Nanobody replacements against a TusA family sulfurtransferase

Target, a sulfurtransferase TusA family protein from Candidatus Acidulodesulfobacterales (possibly a single domain of it): MDNNRKIDITGMCCSVPIIKISRELKDMQSGDILLALSDKVSMENDIPAFCRQSGNELLGLETSEQDQKLPEGTIAFYIKKG

Starting binder, a 125-residue nanobody: QVQLQESGGGLVQPGGSLRLSCAASGFTLSRYTMGWFRQAPGKEREFVAASAVLLGTTNYADSVKGRFTISTDNAKNTVYLQMNSLNSGDTAVYYCAARTLFTYGTRVPEGYKYWGQGTQVTVSS

The site centered on a target strand running from Glu57 to Thr63, flanked by helical Glu44 and Pro48, strand residue Tyr78, and loop residues Met1 and Gln66. The binder's CDR3 lay along that strand, with backbone hydrogen bonds from its Leu101 and Thr103 to target Leu61 and Leu59. In CDR1, Arg31 formed a salt bridge with target Glu44, while CDR2 approached target Leu58.

None of these binders was made or assayed, so every structure and binding effect here is a prediction. Residues are numbered sequentially along each chain, without an antibody numbering scheme. Each variant carried one replacement in the binder and was compared with the template, meaning the best design up to that point.

Variant 1. Thr103Gly removed the side chain of a CDR3 residue that packed against target Leu59 and shared a backbone hydrogen bond with it. The modelled interface deteriorated, and the template was kept. No reliable binding pose emerged. Glycine can still form backbone hydrogen bonds, so the likelier costs were the lost packing and extra flexibility in a segment that had to lie against a strand.

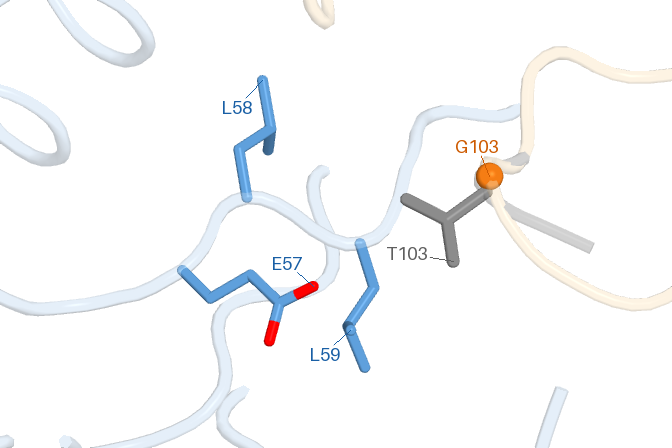
Thr103Gly near target Glu57, Leu58 and Leu59, with the old side chain in gray, the new residue in orange and target residues in blue. Each close-up shows one of several predicted models, with close polar atoms joined by dashes; only those that persist from model to model count as bonds in the text.

Variant 2. Phe102Asn exchanged the CDR3 ring that rested against target Met1, Gly60, Glu62 and Tyr78 for a small amide. This was predicted to impair binding and was not carried forward. The variant could not be placed on the target with confidence. Glycine leaves an open spot on the face of a strand, and a broad ring probably covered this one in a way that asparagine could not.

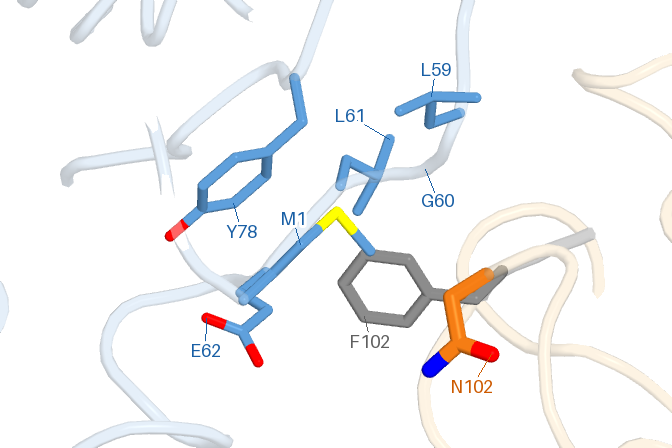
Phe102Asn with target Met1, Leu59 through Glu62, and Tyr78.

Variant 3. Leu54Ile altered a CDR2 residue that only grazed target Glu44, Pro48, Leu58 and Leu61. Computed binding went up, and this became the template. Ile54 packed against Glu44 and Leu61. Binder Arg31 also gained packing on target Thr63 and a hydrogen bond to Gln66 involving the backbone, while binder Leu55 let go of Leu59 and Gly60. Moving the branch point closer to the backbone apparently gave a better fit between helix and strand at the same side-chain size.

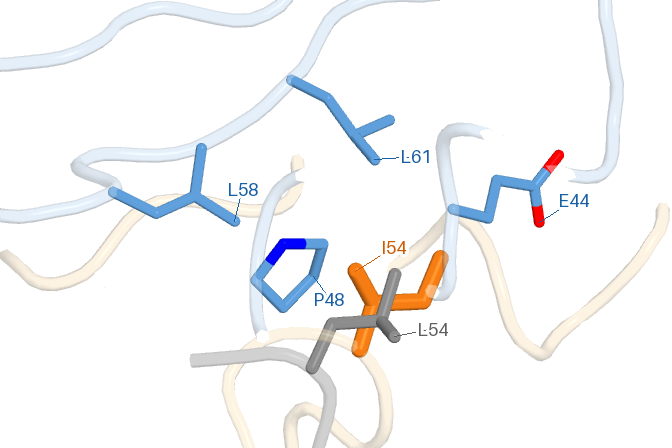
Leu54Ile among target Glu44, Pro48, Leu58 and Leu61.

Variant 4. Gly105Asn added a side chain at a CDR3 position with no lasting target contact. The modelled interface deteriorated, so glycine stayed. Asn105 made no persistent contact either, although binder Leu55 regained its packing on target Gly60. The contacts did not explain the loss; possibly the loop relied on glycine's backbone freedom.

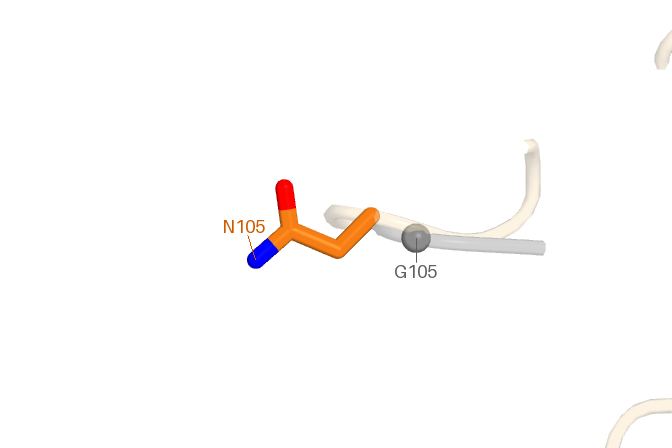
Gly105Asn, with no target residue close enough to be drawn.

Variant 5. Leu55Thr put a shorter, more polar side chain where CDR2 packed against target Leu58. Computed binding went down sharply, and the replacement was discarded. The model gave no trustworthy pose. Threonine presumably lacked the reach and nonpolar surface to maintain the leucine-to-leucine contact.

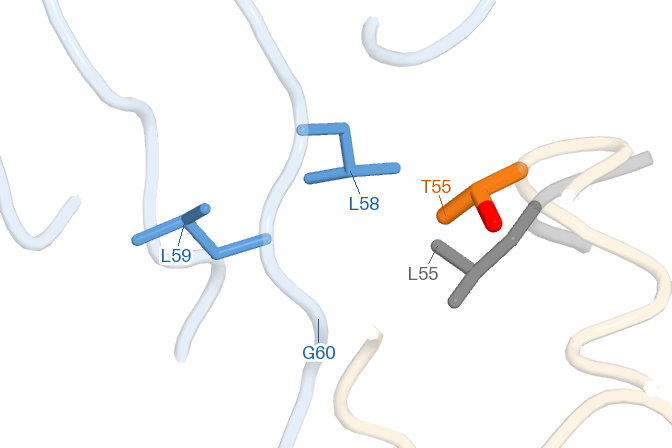
Leu55Thr beside target Leu58, Leu59 and Gly60.

Variant 6. Thr100Val swapped a hydroxyl for a methyl group on a CDR3 residue that, in this template, only brushed target Gln66. It was predicted to improve binding and joined Ile54 in the template. Val100 packed against target Glu62, while binder Arg31 lost its hydrogen bond to Gln66. Glutamate has a nonpolar stretch before its charged tip, and valine may have settled against it without the cost of burying a hydroxyl.

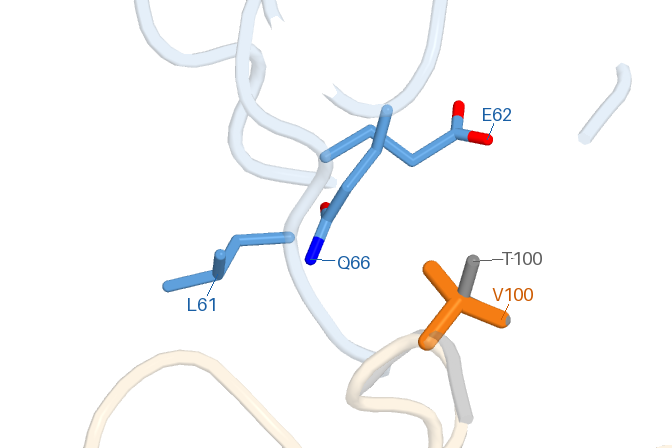
Thr100Val near target Leu61, Glu62 and Gln66.

Variant 7. Tyr32Val placed a small branched side chain where a CDR1 ring packed against target Gln66. The modelled interface deteriorated severely, and Tyr32 was retained. The complex had no well-defined arrangement. Valine probably could not supply the broad, flat surface that tyrosine offered the glutamine.

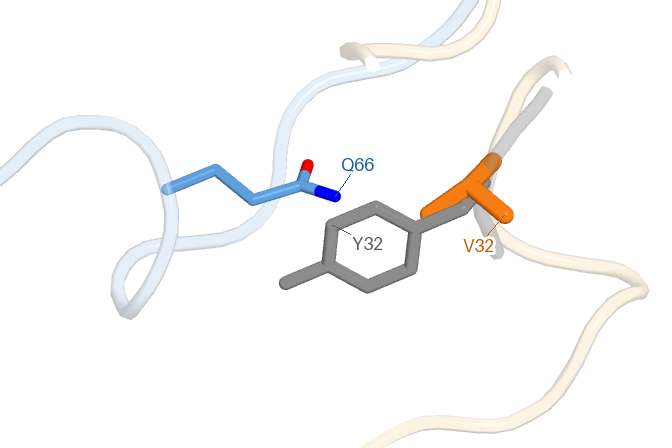
Tyr32Val next to target Gln66.

Variant 8. Leu101Phe enlarged the CDR3 residue whose backbone was hydrogen bonded to that of target Leu61. A large drop in computed binding followed, leaving the template unchanged. No dependable pose was found. With the two backbones so close, a rigid ring may have been too bulky to fit without disturbing their pairing.

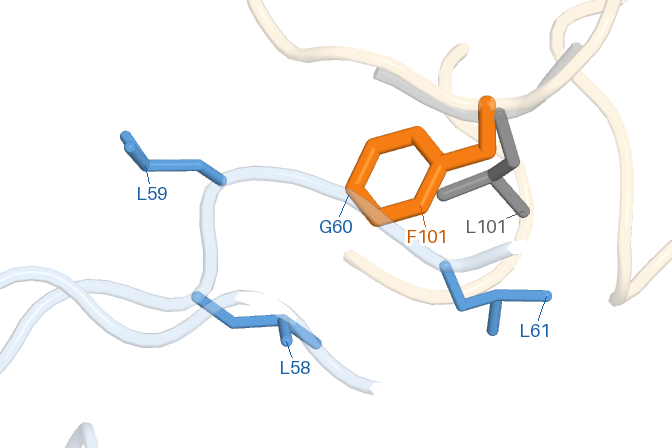
Leu101Phe alongside target Leu58 through Leu61.

Variant 9. Thr103Val kept the branched shape but removed the hydroxyl of the residue that packed on target Leu59 and paired with its backbone. Computed binding was essentially unchanged, and threonine stayed. Val103 preserved both interactions. Binder Leu101 gained packing on target Gly60 and Leu61, while binder Phe102 lost it on Gly60, Glu62 and Tyr78. Together with the glycine result, this suggested that the compact branched shape mattered more than the hydroxyl.

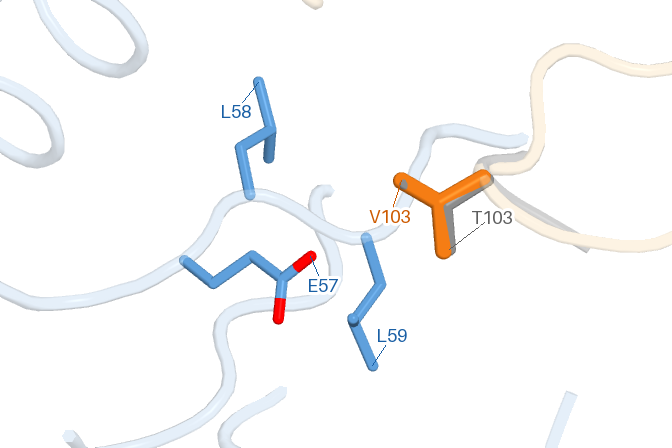
Thr103Val beside target Glu57, Leu58 and Leu59.

Variant 10. Tyr104Asn replaced the CDR3 ring that lay against target Met1. It was predicted to impair binding greatly and was dropped. Asn104 had no stable contact, and the loop appeared to slip along the strand. Binder Leu101 lost its backbone bond to target Leu61 and packed on Met1. Binder Phe102 left Met1 and Glu62, packed on Leu58 and formed a backbone bond with Leu59. That shift in register was probably the main cost in this template.

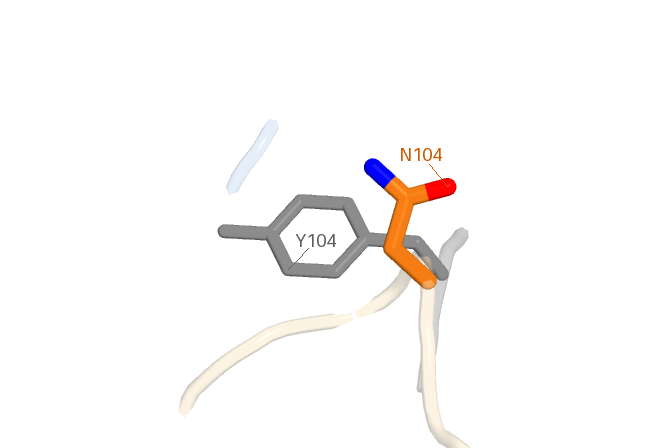
Tyr104Asn, with the old binder laid onto the new pose and no target residue near enough to be drawn.

Variant 11. Tyr32Ser kept a hydroxyl but removed the ring that sat against target Gln66. Computed binding fell steeply, so the template stood. As with valine, the binder's position on the target became uncertain. Small polar and small nonpolar side chains had now fared alike, pointing toward size or ring shape as the requirement.

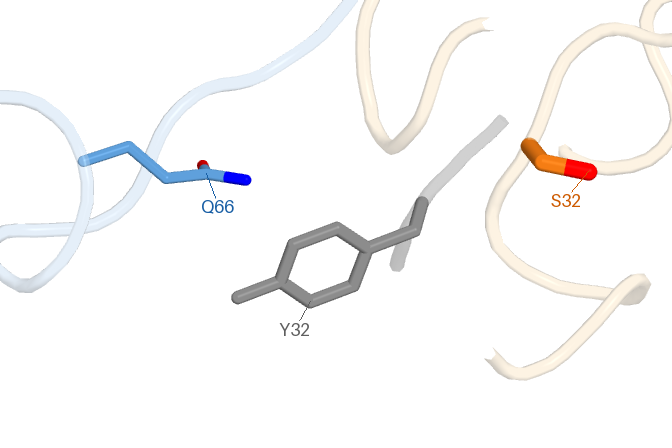
Tyr32Ser next to target Gln66.

Variant 12. Leu101Gln introduced an unbranched chain with a polar tip at the position that shared a backbone hydrogen bond with target Leu61. The modelled interface improved greatly, and Gln101 entered the template alongside Ile54 and Val100. It kept the backbone bond and also packed against Leu61, while binder Tyr104 lost its packing on target Met1. A slim, flexible side chain may have fitted this space better than leucine or phenylalanine. No new hydrogen bond appeared, and the contacts only partly explained so large a gain.

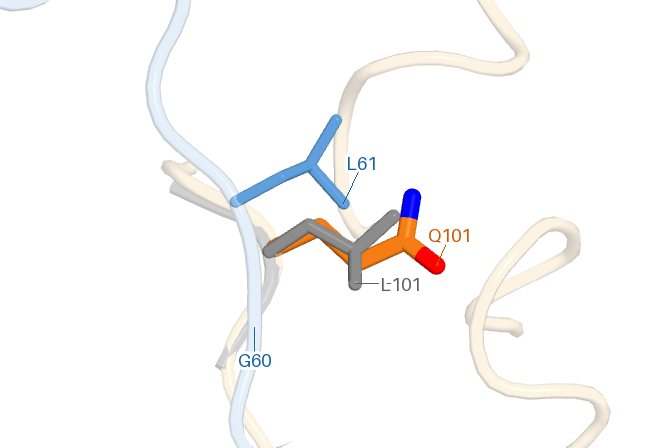
Leu101Gln near target Gly60 and Leu61.

Variant 13. Tyr32Trp put a larger ring system in place of the tyrosine resting on target Gln66. The modelled interface held about level, and tyrosine was kept. Trp32 packed on the same glutamine, with no contact changes elsewhere. An aromatic face seemed sufficient, with no clear need for tyrosine's hydroxyl and no reward for extra size.

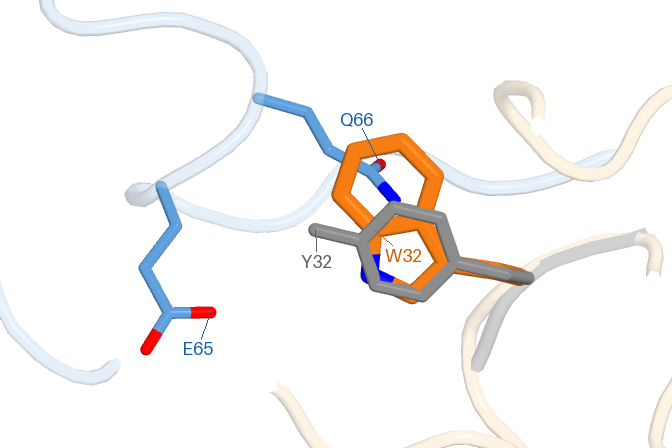
Tyr32Trp with target Glu65 and Gln66.

Variant 14. Thr103His brought an imidazole ring to the position that packed and backbone-paired with target Leu59. Computed binding went down, and the variant was set aside. His103 maintained both interactions, and binder Leu55 even regained packing on target Leu59 and Gly60, so the contacts offered no direct explanation. Threonine and valine both branch at the beta carbon and favor extended backbones, an advantage that histidine and glycine may have lacked here.

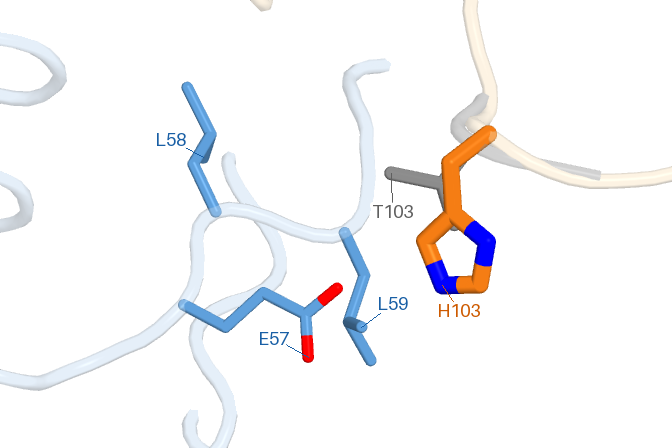
Thr103His beside target Glu57, Leu58 and Leu59.

Variant 15. Tyr104Glu placed a negative charge at a position that by now made only glancing contact with target Met1. Predicted binding hardly moved, and the template remained as it was. Glu104 had no lasting contact, and the rest of the interface was undisturbed. The ring was therefore dispensable in this model, despite the earlier asparagine result. Gln101 may have made the loop less dependent on it, but both the template and the new residue differed, so the cause could not be isolated.

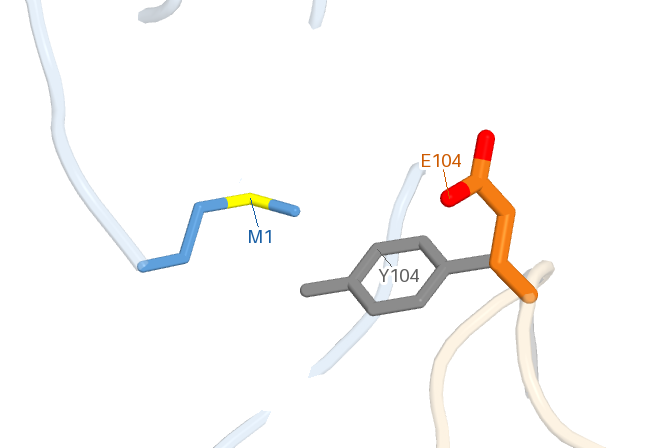
Tyr104Glu near target Met1.

Variant 16. Tyr32Leu substituted a sizeable aliphatic side chain for the ring packed on target Gln66. The modelled interface deteriorated markedly, and the replacement was not kept. Once more, no convincing pose was obtained. Since tryptophan was tolerated while valine, serine and leucine were not, the position seemed to need an aromatic ring, for its flat face, its reach or its support of the binder's own loops.

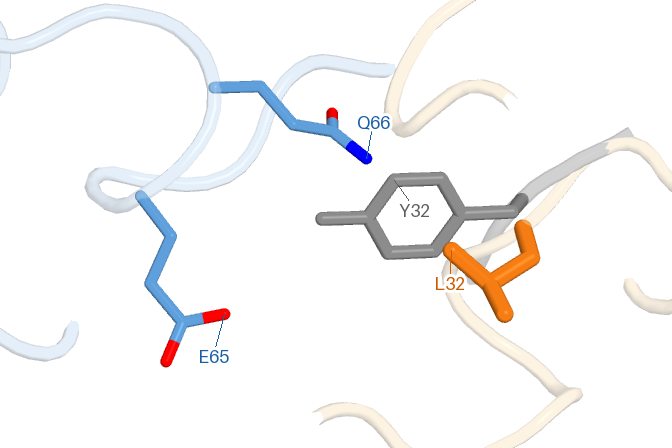
Tyr32Leu with target Glu65 and Gln66, the variant laid onto the earlier design's pose.

The best design overall was variant 12, carrying Leu54Ile, Thr100Val and Leu101Gln. Its interface was modelled with confidence, and its predicted binding was far better than that of the starting nanobody.

Final sequence: QVQLQESGGGLVQPGGSLRLSCAASGFTLSRYTMGWFRQAPGKEREFVAASAVILGTTNYADSVKGRFTISTDNAKNTVYLQMNSLNSGDTAVYYCAARVQFTYGTRVPEGYKYWGQGTQVTVSS

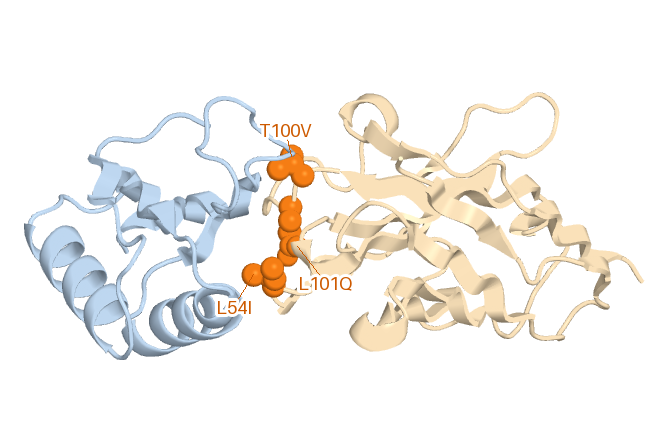
The whole final complex, with the target in pale blue, the binder in pale orange and the side chains that differ from the start as orange spheres.

For this target, the predictions favored a CDR3 paired with the strand, through backbone hydrogen bonds from binder positions 101 and 103 to target Leu61 and Leu59. They preferred flexible glutamine at 101 and a small beta-branched residue, threonine or valine, at 103. Between them, Phe102 spread across target Met1, Leu59 through Glu62, and Tyr78, while nonpolar Val100 rested on Glu62.

Around that core, they favored binder Ile54 against target Glu44 and Leu61, Leu55 against Leu58, and an aromatic residue at 32 against Gln66. Binder Arg31 was never varied, but in the final model it formed the salt bridge with target Glu44, packed on Thr63 and Ile75, and again hydrogen bonded to Gln66.

The computed results argued most strongly against a nonaromatic residue at binder position 32, threonine at 55, phenylalanine at 101 and, at least alongside Leu101, asparagine at 104. They also disfavored asparagine at 102 or 105, and glycine or histidine at 103.